# Substitutions in a minibinder against a HIT family protein

The target is a HIT family protein with this sequence: MYNHAPEPYDCPFCDVVRGTPRPLPYTQPEDIVLQNELVTAFISSCWWPNNPGHVVIVPNEHFENLYELPVHYGAAIHDVSRVIALTLKTVYSCEGVSTRQHNEPGGGQDVWHYHLQVFPRYVDDNLYMLTPERRTTTPEERRPYAERLRTSLANQQRL

The starting minibinder has this sequence: MTAEEIEERREAAKDYIDYLYALSAKTGDAFQEAKRRMYDLMKNDPDPEVRRYAGYVYSEAFA

The predicted pose of the binder on its target:
Amino acid sequence: MYNHAPEPYDCPFCDVVRGTPRPLPYTQPEDIVLQNELVTAFISSCWWPNNPGHVVIVPNEHFENLYELPVHYGAAIHDVSRVIALTLKTVYSCEGVSTRQHNEPGGGQDVWHYHLQVFPRYVDDNLYMLTPERRTTTPEERRPYAERLRTSLANQQRL
Amino acid sequence: MTAEEIEERREAAKDYIDYLYALSAKTGDAFQEAKRRMYDLMKNDPDPEVRRYAGYVYSEAFA
């Protein structure tokens, strides 16, 4: 058995999906940039120094990890990740995009709900070495990033 | 245990969790040790409310 969530577990990403207000400074409903029947995408509350406004993509149902994720949720998350990645390139003018998904403590998982992170990338941004320098942001910091992405996604209309 | 004793232990454990949370602002060995201790509390503490709080903090602060 590869599940690590405690019993009971107050899953923060389930709260995000439901639109439940959360304690400050953590993720708020206004951070959501895209939500469809299967998937929710939102601005991360925790930013690396050189990659502000990265996006977290989660299934709307609680699946703890890659091993439990049904194939159709995987397909839906992949489709949203492509849309988000292209939107980041347009809105942030980033030089590339990286995705990360972690399973179990040994794989770097800390929230026991499957999530795919999509990072805007810049040459020499040193993303993989700067995990210790990440910080929790405020809702005010996240707001312009969420608004810009929502506006861009709405204009695409194919999403 | 009495209801009072359970609540007193629960409050002491939550204070310890808050101490470990403060260490999440550190780097290196202090951060990793605090993260490991938080993981142990969320998995193994006999009180389900301590497990719940530790799990919440683990996911919000050490993620």

All structures and binding effects described here are computed predictions, not measurements.

## 1. Positions 39, 48 and 60

The binder takes three substitutions: Y to L at position 39, P to L at position 48 and E to W at position 60. The variant is predicted to bind far less strongly than the starting design, which remains the running best.

Originally, binder Y39 hydrogen-bonds to target H4 and rests against P105 and W112, while binder P48 grazes target P8. Binder E60 lies against target P12 and Y26 and forms a salt bridge with R22. The variant cannot be placed reliably on the target. Losing the hydroxyl and the charge may matter, but the three effects cannot be separated.

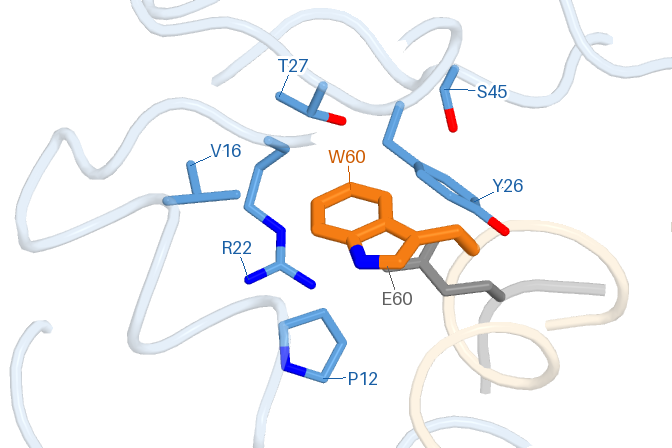
E to W at position 60, with the old side chain gray, the new one orange and target residues, including P12, R22 and Y26, blue. Each close-up shows one of several predicted models, with close polar atoms joined by dashes; the description keeps to bonds found in a majority of the models.

## 2. Position 31

Following F to Y at position 31, predicted binding is essentially unaltered, and the substitution is not kept.

Binder F31 only brushes target R134. The added hydroxyl makes a hydrogen bond to that arginine, but the backbone of binder A63 loses its own bond to it. One polar contact appears to be traded for another.

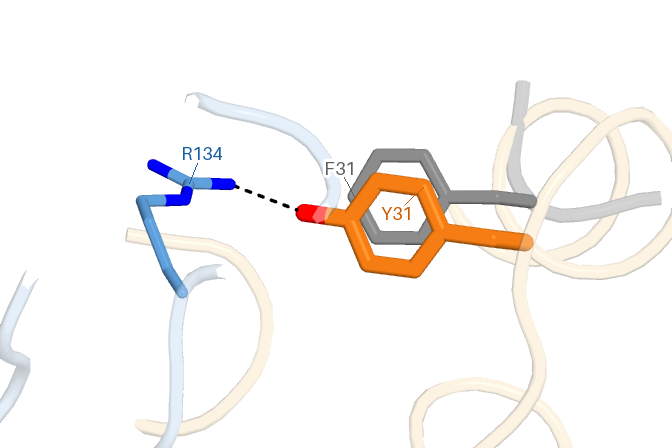
F to Y at position 31, beside target R134.

## 3. Position 52

After R to V at position 52, the modelled interface is plausibly far less stable.

Binder R52 lies along target P8 and D10 and forms a salt bridge with the aspartate. Short, uncharged valine offers neither the reach nor the ion pair, which may explain why no dependable binding mode emerges.

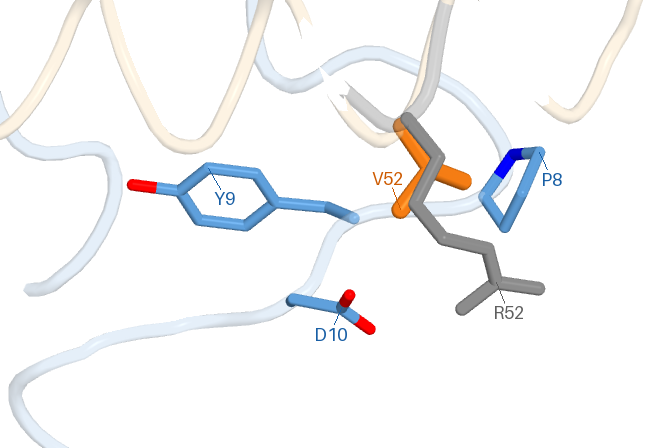
R to V at position 52, with the variant laid onto the earlier pose near target P8, Y9 and D10.

## 4. Positions 58, 62 and 63

This step combines Y to L at position 58, F to N at position 62 and A to K at position 63. The variant is expected to bind much less strongly than the running best.

Binder Y58 sits against target D110 and W112. The backbones of binder F62 and A63 hydrogen-bond to target R134, and A63 also touches target D110. With all three replaced, the binder's placement is uncertain, and no single substitution can be blamed.

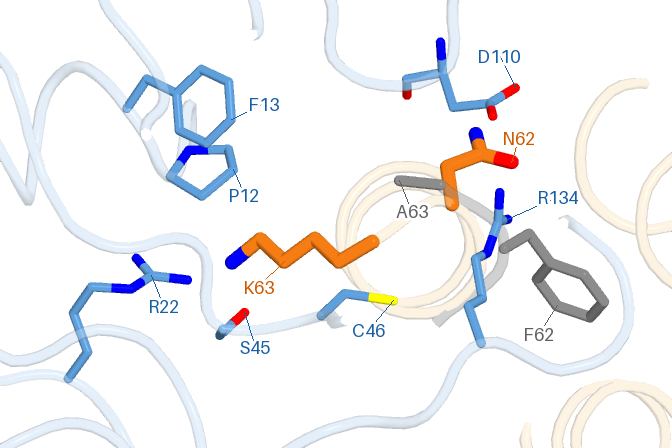
A to K at position 63 and F to N at position 62, with the variant laid onto the earlier pose near target F13, D110 and R134.

## 5. Position 52

Following R to P at position 52, computed binding is greatly reduced.

Like valine, proline cannot keep the salt bridge to target D10, and again the complex has no well-defined arrangement. Proline may also distort the binder's third helix, but the loss of arginine is the simpler explanation for both results.

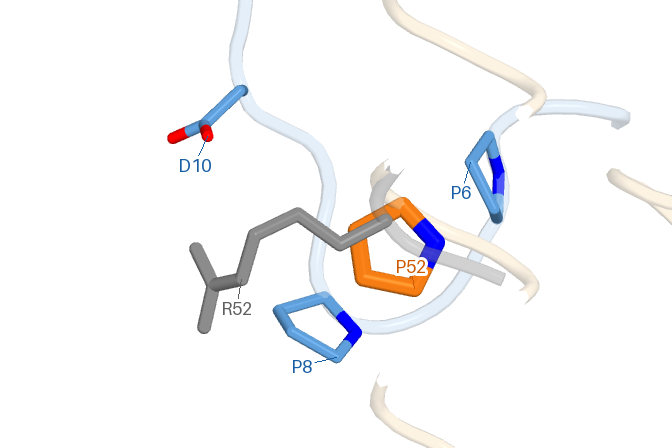
R to P at position 52, with target P6, P8 and D10.

## 6. Position 58

After Y to R at position 58, the predicted interface is plausibly less stable.

Arginine might seem a good partner for target D110 and W112, since it can pair with carboxylates and stack on aromatic rings. Yet the variant has no reliable placement. The broad ring of binder Y58 probably fits this surface better than a flexible, charged chain.

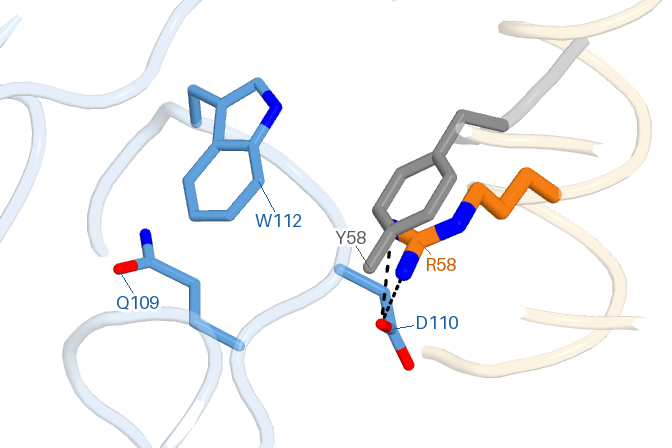
Y to R at position 58, with target Q109, D110 and W112.

## 7. Positions 42, 48 and 58

The substitutions are M to Q at position 42, P to Y at position 48 and Y to N at position 58. The variant is predicted to bind less strongly than the running best.

Binder M42 touches target P6 and joins binder Y58 against target W112, whereas binder P48 makes little contact. Polar amides would plausibly cover the tryptophan less well, but the variant's position is unresolved and the substitutions are not tested singly.

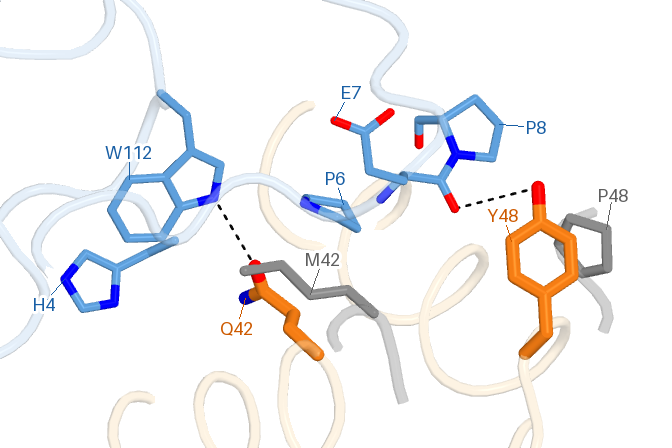
M to Q at position 42 and P to Y at position 48, with target P6, P8 and W112.

## 8. Position 27

Following T to G at position 27, predicted binding is greatly enhanced, and the variant becomes the running best.

Binder T27, in the loop between the first two helices, rests on target P132. Glycine only skims target R134 and R135, but the binder moves. Its S24 and the backbone of its A25 now hydrogen-bond to target T136, and its Y21 exchanges a hydrogen bond to target Y26 for packing against P25. Binder Y39 loses its contacts with target H4 and P105. The benefit seems indirect: a smaller, more flexible loop residue may let the first helix settle against the target.

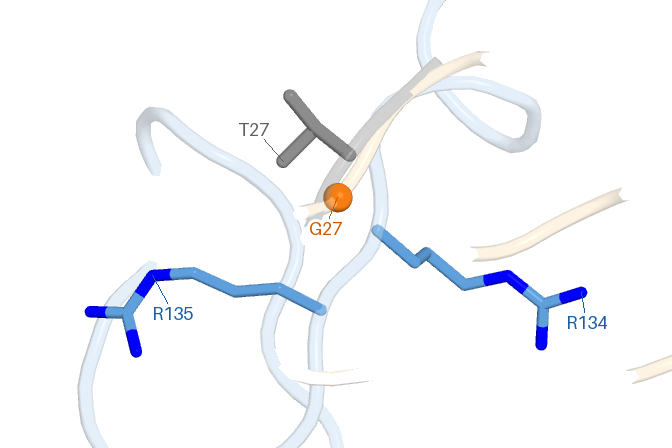
T to G at position 27, with the old binder laid onto the new pose near target R134 and R135.

## 9. Positions 18, 32 and 56

After D to Y at position 18, Q to Y at position 32 and Y to G at position 56, the modelled interface is plausibly much less stable.

Binder Y56 lies against target D10, P12, D15 and Y26 and hydrogen-bonds to D15 and R22; glycine keeps none of this. Binder Y32 still touches target P132 but lacks the glutamine's bond to its backbone, and binder position 18 contributes little in either form. The binder also shifts. Removing Y56 is the likeliest cause, although this step does not isolate it.

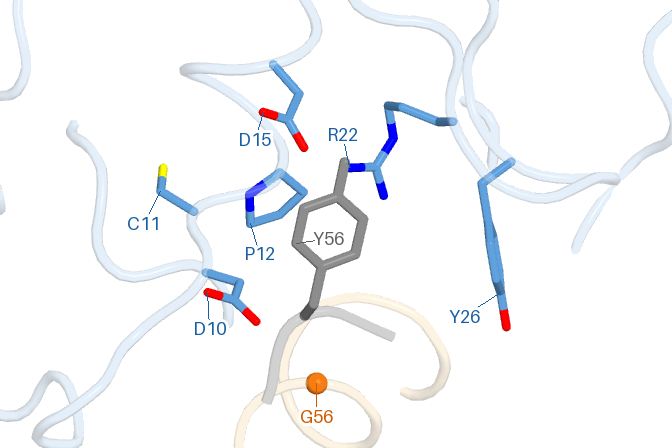
Y to G at position 56, with target D10, P12, D15, R22 and Y26.

## 10. Position 60

The variant with E to M at position 60 is predicted to bind more strongly than the running best, and replaces it.

Binder E60 forms a salt bridge with target R22 and hydrogen-bonds to target T27. Methionine gives these up, but still lies against target Y26 and T27, adds P12 and retains the backbone bond to S45. Binder F62 moves from bonding target R134 to touching D110, while binder Y56 loses target R22 and Y26. Nonpolar packing may outweigh the lost polar bonds here, since methionine costs less than a carboxylate to remove from water.

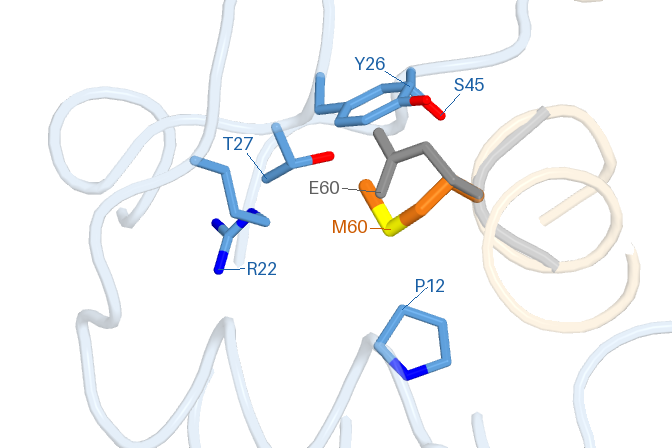
E to M at position 60, with target P12, R22, Y26, T27 and S45.

## 11. Position 56

Following Y to K at position 56, computed binding is sharply reduced.

Binder Y56 covers target D10, C11, P12 and D15 and hydrogen-bonds to D15. Despite the two aspartates, lysine finds no lasting contact. The binder shifts, and its Y21 and S24 lose their contacts with target T136. This patch appears to need the shape of the tyrosine more than a complementary charge.

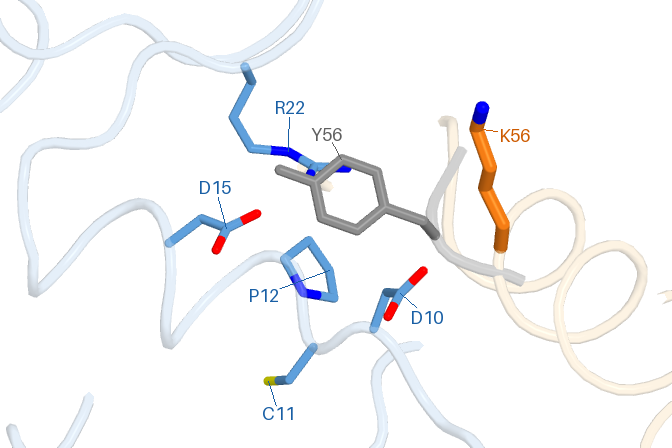
Y to K at position 56, with target D10, C11, P12 and D15.

## 12. Position 31

After F to A at position 31, the predicted interface is plausibly far less stable.

Although peripheral in the starting design, binder F31 now nestles against target C46, R134 and R135. Alanine does not maintain these contacts. The binder slips toward its original contacts, with its Y39 returning to target H4 and P105, which suggests that the ring helps hold the newer orientation.

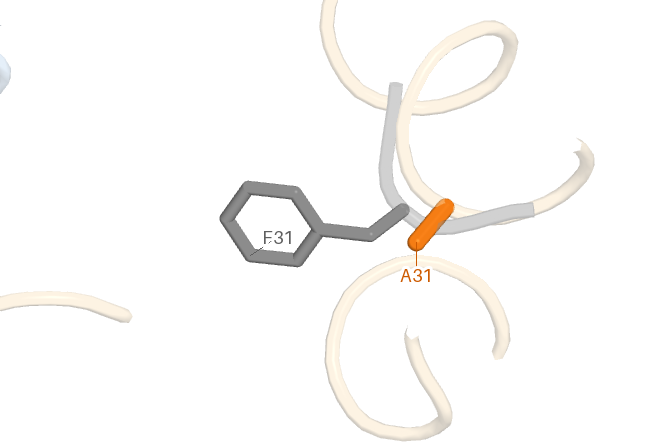
F to A at position 31, with the old binder laid onto the new pose and no target residue close enough to draw.

## 13. Position 62

The variant with F to Y at position 62 is expected to bind less strongly than the running best.

Binder Y62 keeps the phenylalanine's contact with target D110 and adds packing and a hydrogen bond to R134. However, the binder moves, and its Y21 no longer lies against target P25, Y26 and T136, though it hydrogen-bonds to Y26. The local gain seems to cost a better fit elsewhere.

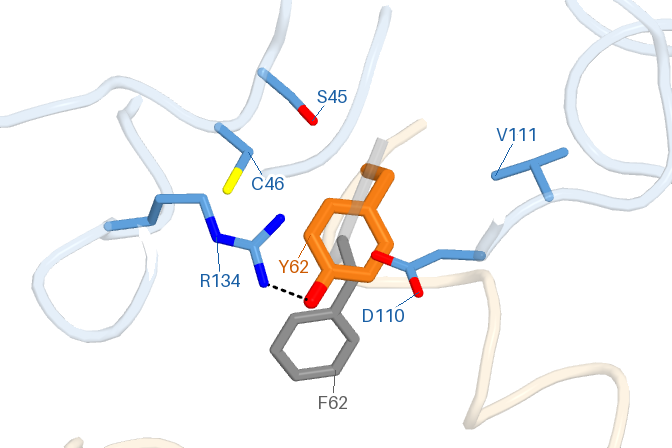
F to Y at position 62, with target C46, D110 and R134.

## 14. Position 25

Following A to F at position 25, predicted binding is greatly reduced.

Binder A25 hydrogen-bonds to target T136 through its backbone, whereas F25 makes no persistent contact. Phenylalanine has the same backbone groups, so its bulk presumably hinders the close approach that this bond requires.

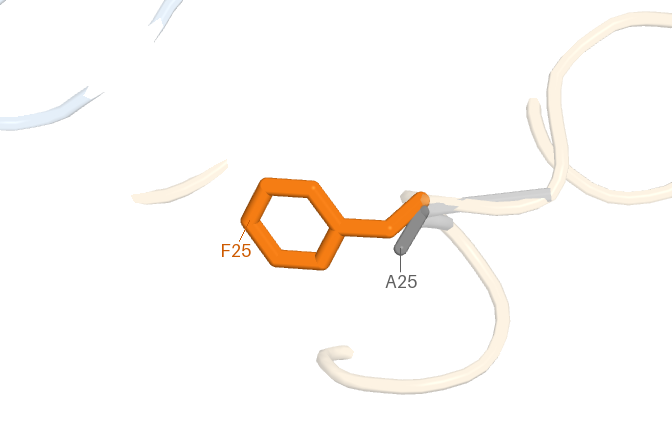
A to F at position 25, with the old binder laid onto the new pose and no target residue near enough to show.

## 15. Positions 42, 57 and 58

After M to S at position 42, V to K at position 57 and Y to F at position 58, the modelled interface is plausibly much less stable.

Binder S42 keeps target P6 but no longer reaches W112, and binder K57 loses the valine's contact with target Y26. Binder F58 still lies against target D110 and W112, without the hydrogen bond to D110. The binder also shifts. Each substitution removes a contact, so their shares of the loss are unknown.

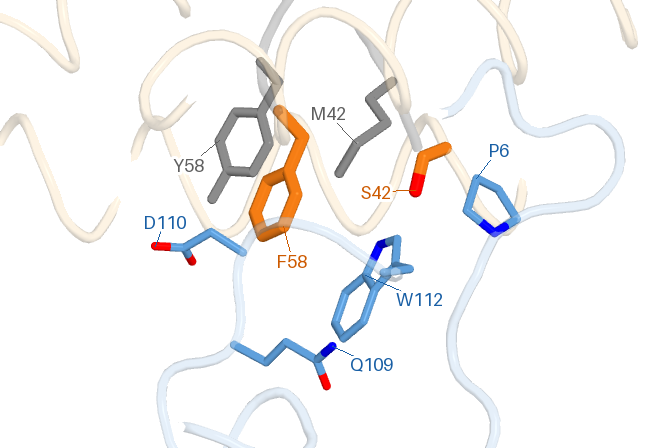
Y to F at position 58 and M to S at position 42, with target P6, D110 and W112.

## 16. Position 63

The variant with A to H at position 63 is predicted to bind about as strongly as the running best, and is not kept.

Binder A63 touches target F13 and bonds to S44 through its backbone. Histidine engages both and also reaches target V111, while binder F62 loses target D110. The gain and loss may cancel.

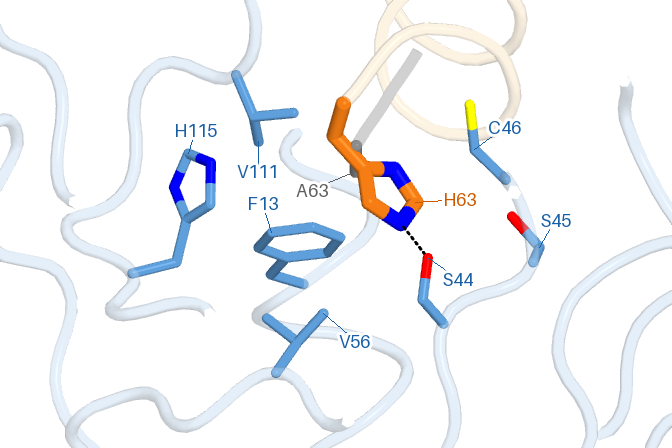
A to H at position 63, with target F13, S44 and V111.

## 17. Positions 43, 60 and 63

Following K to R at position 43, M to E at position 60 and A to H at position 63, predicted binding is greatly enhanced, and all three are kept.

Binder K43 has no stable partner, but arginine hydrogen-bonds to the backbone of target H4 and rests on P6, roles that suit its flat guanidinium group. Binder E60 restores the salt bridge to target R22 and the bonds to target T27, and binder Y56 regains target R22 and Y26. Binder H63 again meets target F13, S44 and V111. Binder Q32 loses its bond to target P132, and binder F62 its contact with target D110.

Taken singly, histidine makes little difference and glutamate ranks below methionine. This points to R43 or to cooperation among the three, but no variant distinguishes these possibilities.

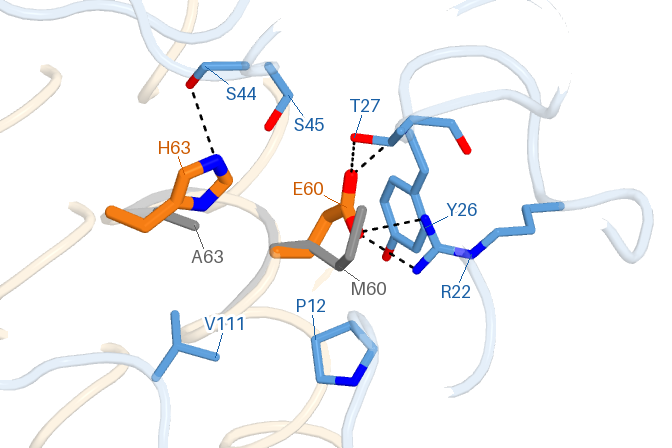
A to H at position 63 and M to E at position 60, with target R22, Y26, T27, S44 and V111.

## What the target wants from a binder

The best design overall comes from step 17 and is predicted to bind far more strongly than the start. It carries T to G at position 27, K to R at position 43 and A to H at position 63.

Its sequence is: MTAEEIEERREAAKDYIDYLYALSAKGGDAFQEAKRRMYDLMRNDPDPEVRRYAGYVYSEAFH

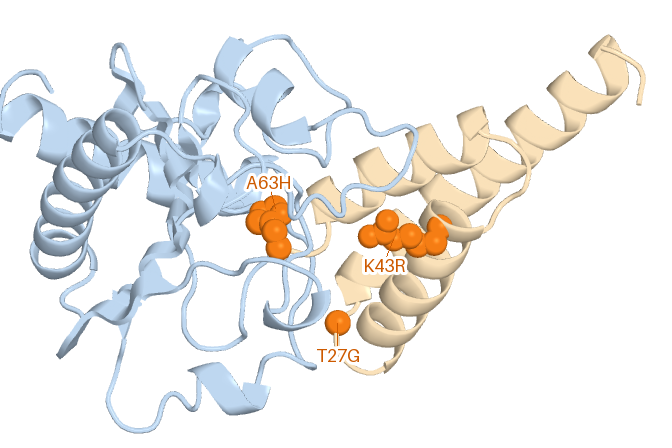
The whole final complex, with the target pale blue, the binder pale orange and the side chains that differ from the start as orange spheres.

The predictions favor an interface carried largely by the binder's third helix: arginine at position 52 for target D10, tyrosine at 56 for target P12 and D15, and tyrosine at 58 for target D110 and W112. Binder position 60 accepts methionine for packing or glutamate for polar bonds, and position 63 accepts alanine or histidine. Binder K35, R51 and S59 also make polar contacts, but are never varied.

On the binder's second helix, the favored design has an aromatic ring at position 31, with methionine at 42 and arginine at 43, the last two tested only in combinations. Glycine at 27 and a small residue at 25 appear to let the first helix reach target T136.

The predictions disfavor removing the binder's R52 or its F31 ring, replacing Y56 or Y58 with a positive charge merely because an aspartate is near, and adding bulk at position 25. They also disfavor tyrosine at 62, where a new hydrogen bond comes with lost packing elsewhere.